User: The target is a bacterial DUF503 domain-containing protein.

Target sequence: MTIGLLQVEMLLLETRSLKDKRSVLSRIKNLIRKKFNVAVAELKYGDQWGRTLLGITTLGNDSKIVHQTLGRAEELLEEQIGIQIISRKVELF

Starting minibinder: MNLDFLFALIKEVKNGPFPARILDVFYEILDEMAEDLEEEEDEEDYEEQRKMIKEAIKMLKEIKKKA

This is the structural model for those sequences.
Amino acid sequence: MTIGLLQVEMLLLETRSLKDKRSVLSRIKNLIRKKFNVAVAELKYGDQWGRTLLGITTLGNDSKIVHQTLGRAEELLEEQIGIQIISRKVELF
Amino acid sequence: MNLDFLFALIKEVKNGPFPARILDVFYEILDEMAEDLEEEEDEEDYEEQRKMIKEAIKMLKEIKKKA
Repeated sequence: MTIGLLQVEMLLLETRSLKDKRSVLSRIKNLIRKKFNVAVAELKYGDQWGRTLLGITTLGNDSKIVHQTLGRAEELLEEQIGIQIISRKVELF
Repeated sequence: MNLDFLFALIKEVKNGPFPARILDVFYEILDEMAEDLEEEEDEEDYEEQRKMIKEAIKMLKEIKKKA
């Protein structure tokens, strides 16, 4: 059994308030949760409306599939309008 | 999200040694999931998920105490 953790730091280019940020992040987290069998949470920058660090974790029997799932989740984030990924880190355990 | 995923995650966190930093990250993720599920209080499946998440949080705290 392999656990994967993806951490993605993103700029939210169109948010102008924490209320805007909560709405955008809720939509993004729901999209990821519906498409992939993963857990997702904001890990940093909760007090800033233009920046976030998301943690995304999943597990499976095959480390290649775990890595692929996290990669597909990152690609979904890259497709979102108004989001710019500025760093990413993947760890497998 | 399904219960099999949560159960497997809890089991792996309990059985595997992880760096303290990674345990903190797992704790934060599980804690936010528990808060999200409390807002959807109407479903029995969510009650089971909340219970499992709380058990995982308890296990993480115990692992950190022994480290």

Every structure and binding outcome here is computed, not measured. What does F5L+L9I+I22V do in the first step?

Advisor: It is predicted to be harmless, with no real gain, so the starting design remains the template, the best design so far. In binder helix 1, L5 keeps most of the phenylalanine's contacts but loses target A39, while I9 rests against target L59. In helix 2, V22 meets target F93 as isoleucine does.

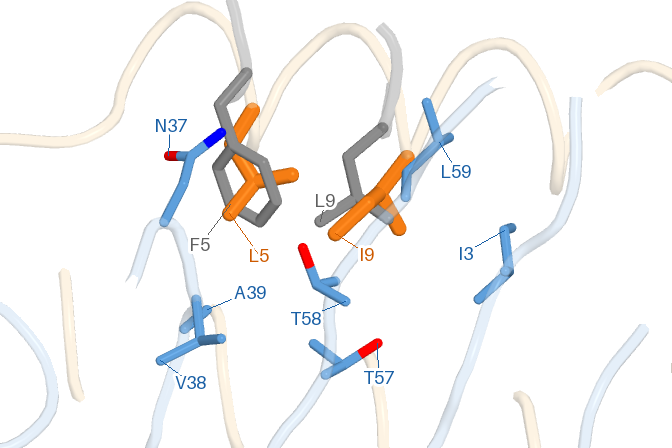
F5L and L9I near target N37, V38, A39 and L59, with old side chains gray, new ones orange and target residues blue. These views use one predicted model apiece and draw its polar contacts as dashes; the text follows the consensus of the predictions, so the two can differ.

User: What about M1V+F5Y+I22L?

Advisor: This combination is predicted to be harmful and is dropped. The tyrosine gains hydrogen bonds to target T57 and the T58 backbone but leaves target N37 and V38. V1 has no stable contact, and L22 still meets target F93. No single mutation can be blamed.

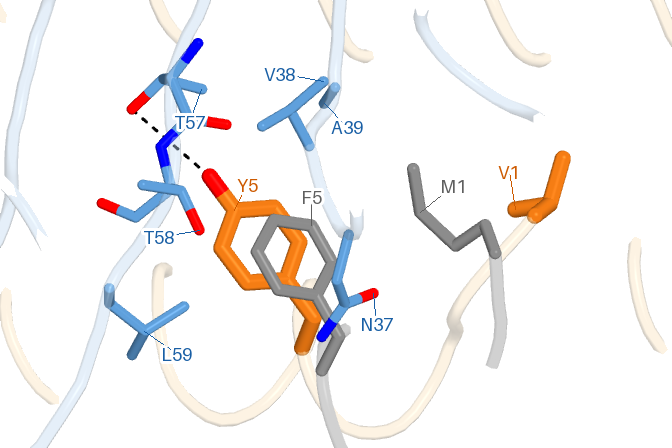
F5Y and M1V with target N37, V38, T57 and T58.

User: And F5L+I22V?

Advisor: The prediction is harmless, and the template stays. L5 holds target N37, V38 and A39 but lets go of T58 and L59, while V22 keeps target F93. Since the first step differs only by L9I, that mutation seems to matter little here.

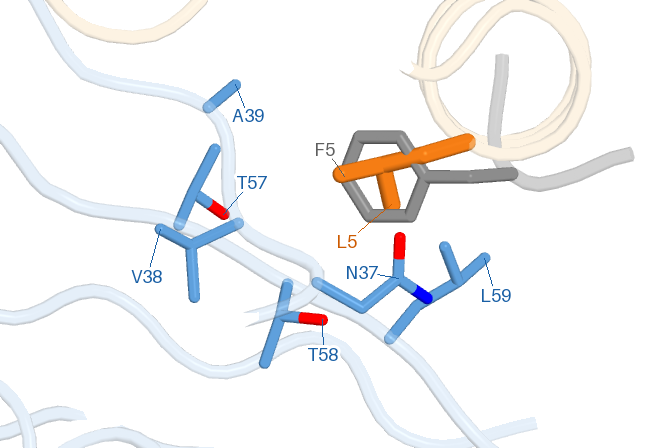
F5L beside target N37, V38, A39, T58 and L59.

User: How does I22V+D24N fare?

Advisor: It is predicted to make little difference and is not kept. The smaller valine still reaches target F93, and position 24 has no lasting target contact, charged or neutral. Binder F26 picks up target T57 without an evident benefit.

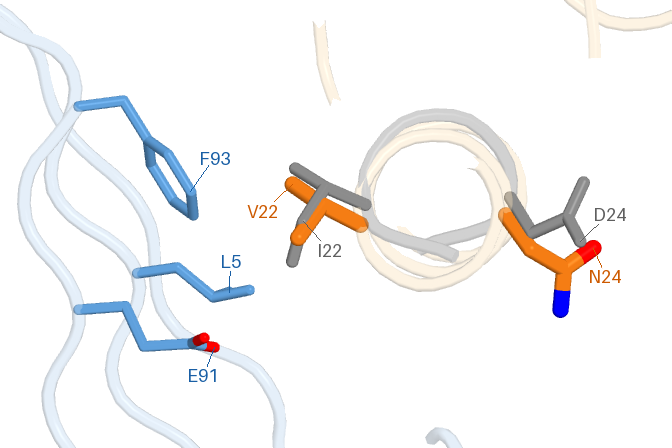
I22V and D24N with target L5, E91 and F93.

User: What happens with L9Y+F18L+R21A?

Advisor: A harmful effect is predicted, so the template is unchanged. Y9 reaches further than leucine and hydrogen-bonds to target T57 and the T58 backbone. However, loop residue 18 loses target F93 and only grazes I3, and A21 cannot form arginine's salt bridge to target E91. Those losses may outweigh the new bonds.

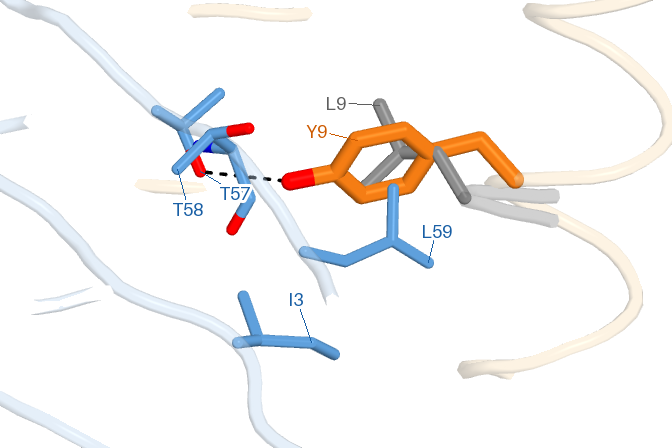
L9Y next to target I3, T57, T58 and L59.

User: What does V25A+M33E+D36L do?

Advisor: It is predicted to be very helpful and becomes the template. All of these lie in binder helix 2. E33 keeps methionine's contact with target A39 and adds a salt bridge to target R33. L36 gives up aspartate's bridge to that arginine and lies against it instead. A25 only brushes target L5 and L43, where valine packs.

Target R33 plausibly suits this pairing, with an acid for its charged tip and a leucine for its nonpolar stem, though the mutations are not tested separately.

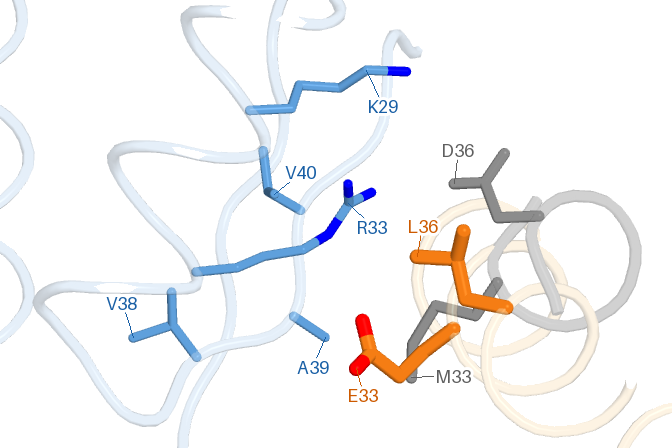
M33E and D36L around target K29, R33 and A39.

User: Next, L9W+F26L?

Advisor: That pair is predicted to be very harmful and is discarded. In the template, binder F26 spans target I3, L5, T57 and F93, whereas L26 makes no stable contact. W9 hydrogen-bonds to target T57 but loses T58. Removing the ring from this largely hydrophobic patch is a likely cost, although tryptophan's bulk may contribute.

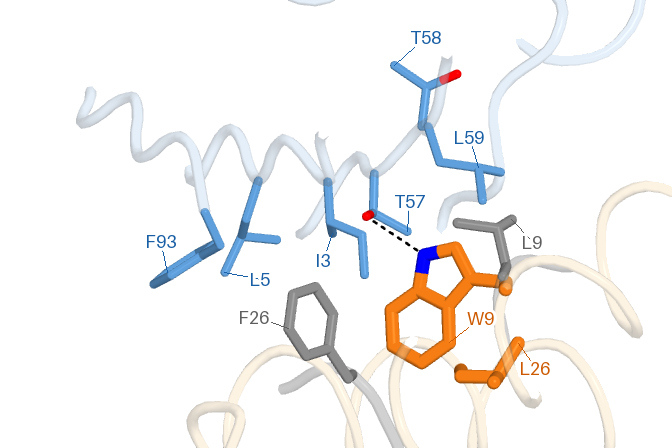
L9W and F26L facing target I3, L5, T57 and F93.

User: And I29L+E32R+E33Q?

Advisor: The predicted effect is severely harmful, and the complex cannot be modelled with confidence, so the template stands. There, binder I29 sits on target strand residues A39, V40, A41, L43, G55 and T57. Binder E32 forms salt bridges with target K29 and R33, and binder E33 with R33. Replacing both acids, one with a positive charge, probably suits this basic patch poorly, and leucine's shape may also fit less well.

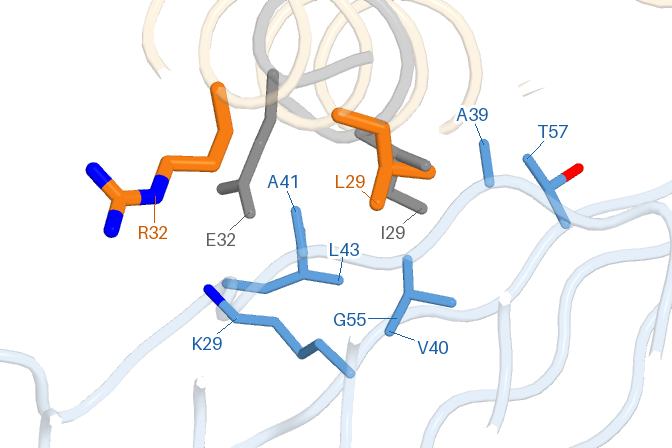
I29L and E32R near target K29, A39, A41 and T57.

User: What comes of E12K+E28I?

Advisor: This step is predicted to be helpful, and it gives the new template. Where E12 only touches target M1, K12 hydrogen-bonds to the backbone of target M1 and F93 and lies along I3 and F93. Those backbone partners are the ends of the target chain shown. I28 meets target L43 as glutamate does, but offers it a nonpolar partner. Binder F5 also shifts toward target I3, T57 and T58. Either mutation could supply the gain.

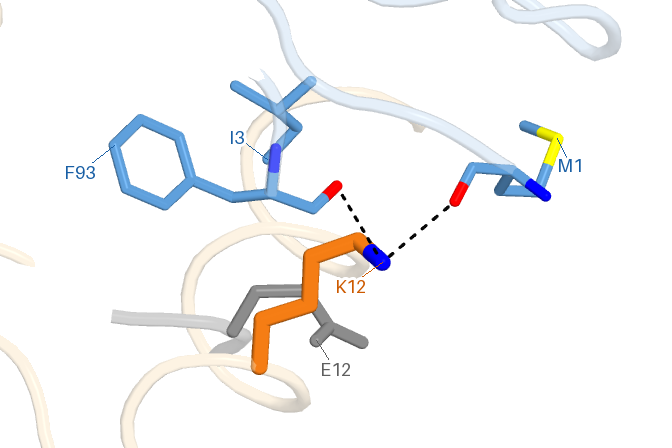
E12K with target M1, I3 and F93, the old binder laid onto the new pose.

User: How about N2H+I22E?

Advisor: It is set aside, being predicted as strongly harmful. H2 loses asparagine's faint contact with target N37. E22 still touches target F93 and gains a salt bridge to target K89, but it sits close to the like-charged target E91, and binder R21 loses its bridge to E91. A charge probably fits badly where nonpolar side chains have served.

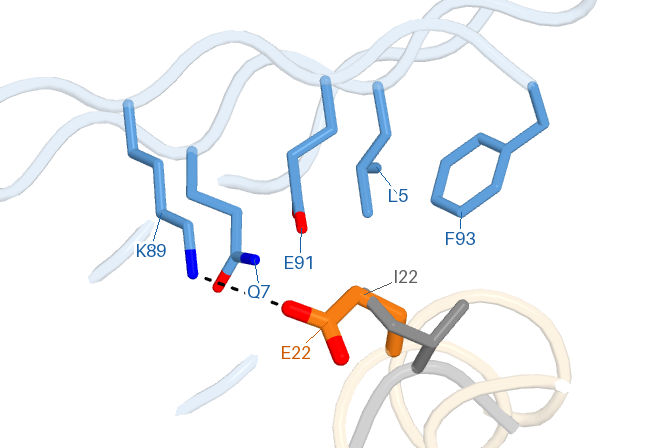
I22E among target L5, K89, E91 and F93.

User: What does F5L+L37V+A56G give?

Advisor: A very harmful result is predicted, and the template holds. F5 lies against target I3, T57, T58 and L59, while L5 reaches only target N37 and V38. Binder K12 also loses target F93. Positions 37 and 56 make no stable target contact, but valine and glycine could weaken their helices. Since F5L is tolerated in the starting design, it may not be the whole explanation.

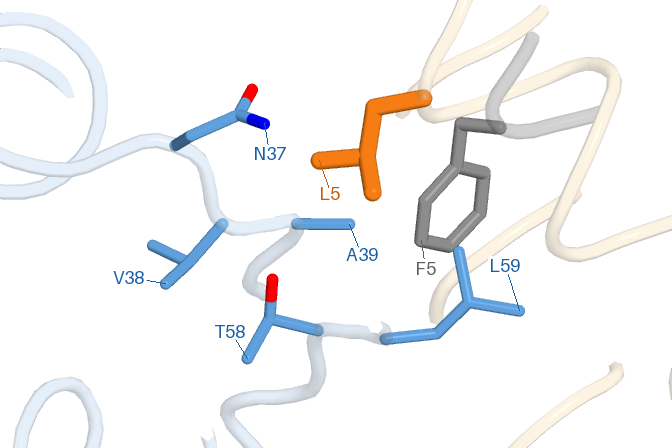
F5L with target N37, V38, T58 and L59, the old binder laid onto the new pose.

User: And F5Y+I22V+D24N?

Advisor: These mutations are predicted to be helpful and are carried forward as the template. Y5 trades phenylalanine's packing on target I3 and T57 for N37, stays against L59, and hydrogen-bonds to target T58 and the L59 backbone. Binder M1 regains target V38 and A39, though K12 loses target F93. V22 keeps that ring, and N24 has no stable contact.

I22V+D24N changes little in the starting design, which suggests the tyrosine hydroxyl matters here. Yet F5Y also appears in the harmful second step, bonding differently, so its value may depend on its surroundings.

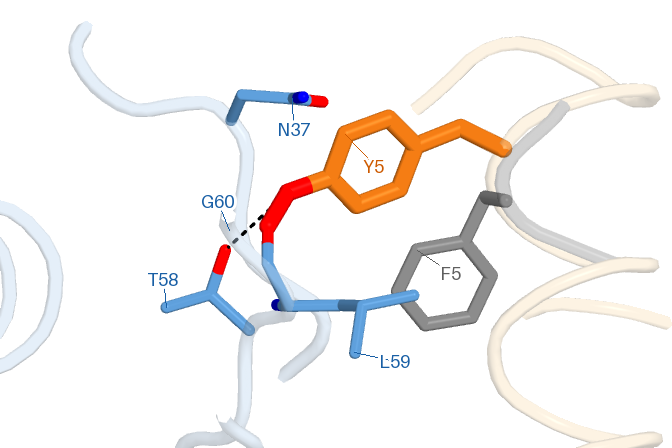
F5Y beside target N37, T58 and L59, the old binder laid onto the new pose.

User: What about L9H+I29Y?

Advisor: The pair is predicted to be highly harmful and is rejected, with no reliable bound structure to examine. In the template, binder L9 packs against target I3, T58 and L59, and I29 lies over small target residues such as A39, A41 and G55. Tyrosine may be too large there, and histidine too polar for position 9.

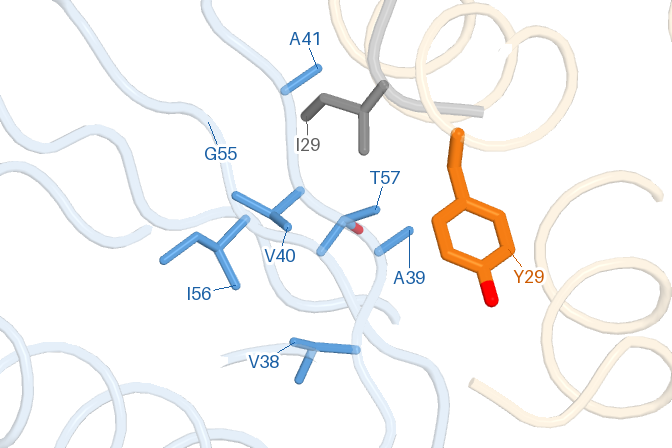
I29Y over target A39, A41, G55 and T57, the variant laid onto the earlier design's pose.

User: How does R21E+I57R turn out?

Advisor: It is predicted to be harmless, leaving the template as it is. Binder R21 bridges to target E91 but also sits near the positive target K89. E21 has neither interaction and merely grazes target K44, so the lost attraction and repulsion may offset each other. Position 57, in binder helix 3, has no lasting target contact either way.

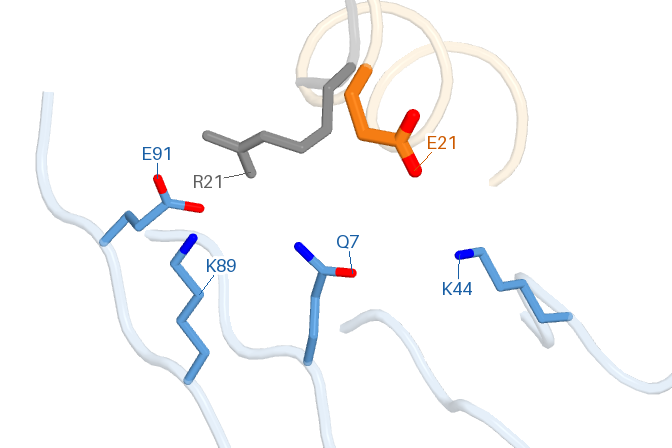
R21E with target K44, K89 and E91.

User: And A20K+E47D?

Advisor: No real change is predicted, and the template is retained. Neither position makes a stable target contact before or after mutation, which fits a harmless result. Binder A25 gains a contact with target L5, to no apparent effect.

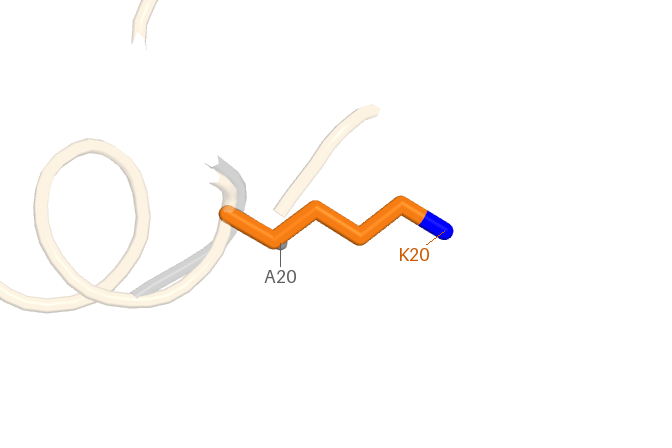
A20K, with no target residue close enough to be drawn.

User: What does L9I+P17E+D45F do?

Advisor: It is predicted to be very harmful, so it is not adopted. I9 keeps target I3 but loses T58 and L59. Binder Y5 also loses its hydrogen bond to target T58, and binder E33 its salt bridge to target R33. Loop positions 17 and 45 have no stable target contact, though they could affect the binder's shape. L9I is tolerated in the first step, so the cause remains uncertain.

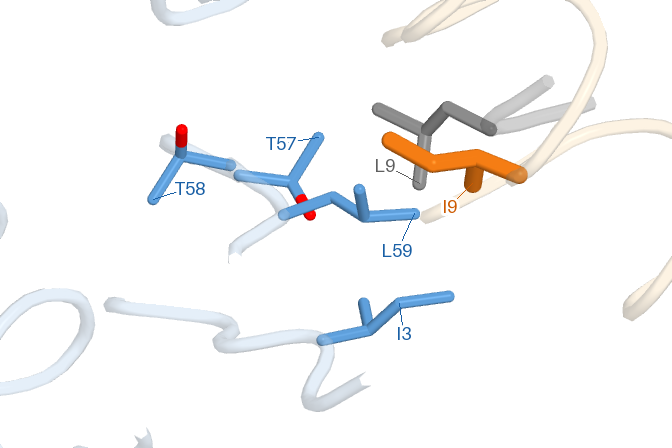
L9I near target I3, T57, T58 and L59.

User: And M1Q+R21N?

Advisor: The prediction is harmful, and the template stays. Binder M1 packs against target N37, V38 and A39, whereas Q1 offers only a hydrogen bond to the V38 backbone. N21 loses the bridge to target E91. Because the step with R21E loses that bridge harmlessly, the missing methionine is the likelier cause.

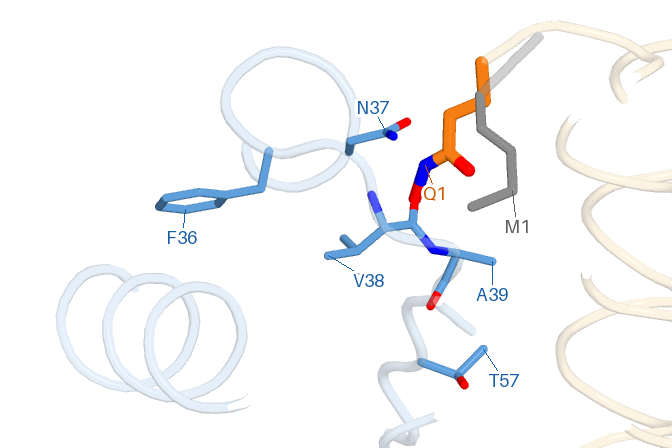
M1Q beside target N37, V38 and A39.

User: Which design is best overall?

Advisor: It is the template that combines V25A+M33E+D36L, E12K+E28I and F5Y+I22V+D24N. It is predicted to bind far better than the start, and its interface is modelled with confidence.

Final sequence: MNLDYLFALIKKVKNGPFPARVLNAFYIILDEEAELLEEEEDEEDYEEQRKMIKEAIKMLKEIKKKA

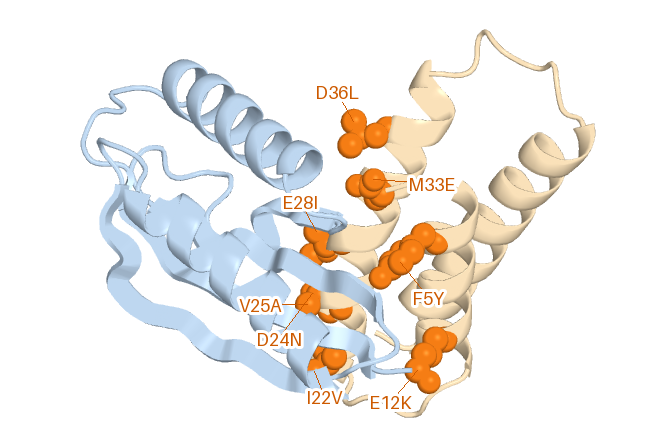
The whole final complex, with the target pale blue, the binder pale orange and side chains that differ from the start as orange spheres.

User: What does this target want from a binder?

Advisor: The predictions favor nonpolar side chains over the target's strands, with charges at the edge. In binder helix 2, that means an aromatic F26 against target I3, L5, T57 and F93, and a compact I29 over target A39, A41 and G55. Valine or isoleucine suits binder position 22 beside target F93, while binder A25 and I28 cover target L43. The target's basic K29 and R33 favor acids at binder positions 32 and 33, with binder L36 alongside R33.

At the binder's N-terminal end, the favored set is M1 on target N37, V38 and A39, Y5 bonding to target T58 and the L59 backbone, L9 against target I3 and L59, and K12 near target M1 and I3. Binder positions 20, 24, 47 and 57 appear tolerant, and the R21 salt bridge seems dispensable.

The predictions argue against shrinking binder F26, replacing I29, removing the acids at 32 and 33, placing a charge at 22, or putting bulky or polar rings at 9. Each warning comes from combined mutations, so it is an inference. A new hydrogen bond or salt bridge is not enough by itself, since several variants gain one and are still predicted to bind worse.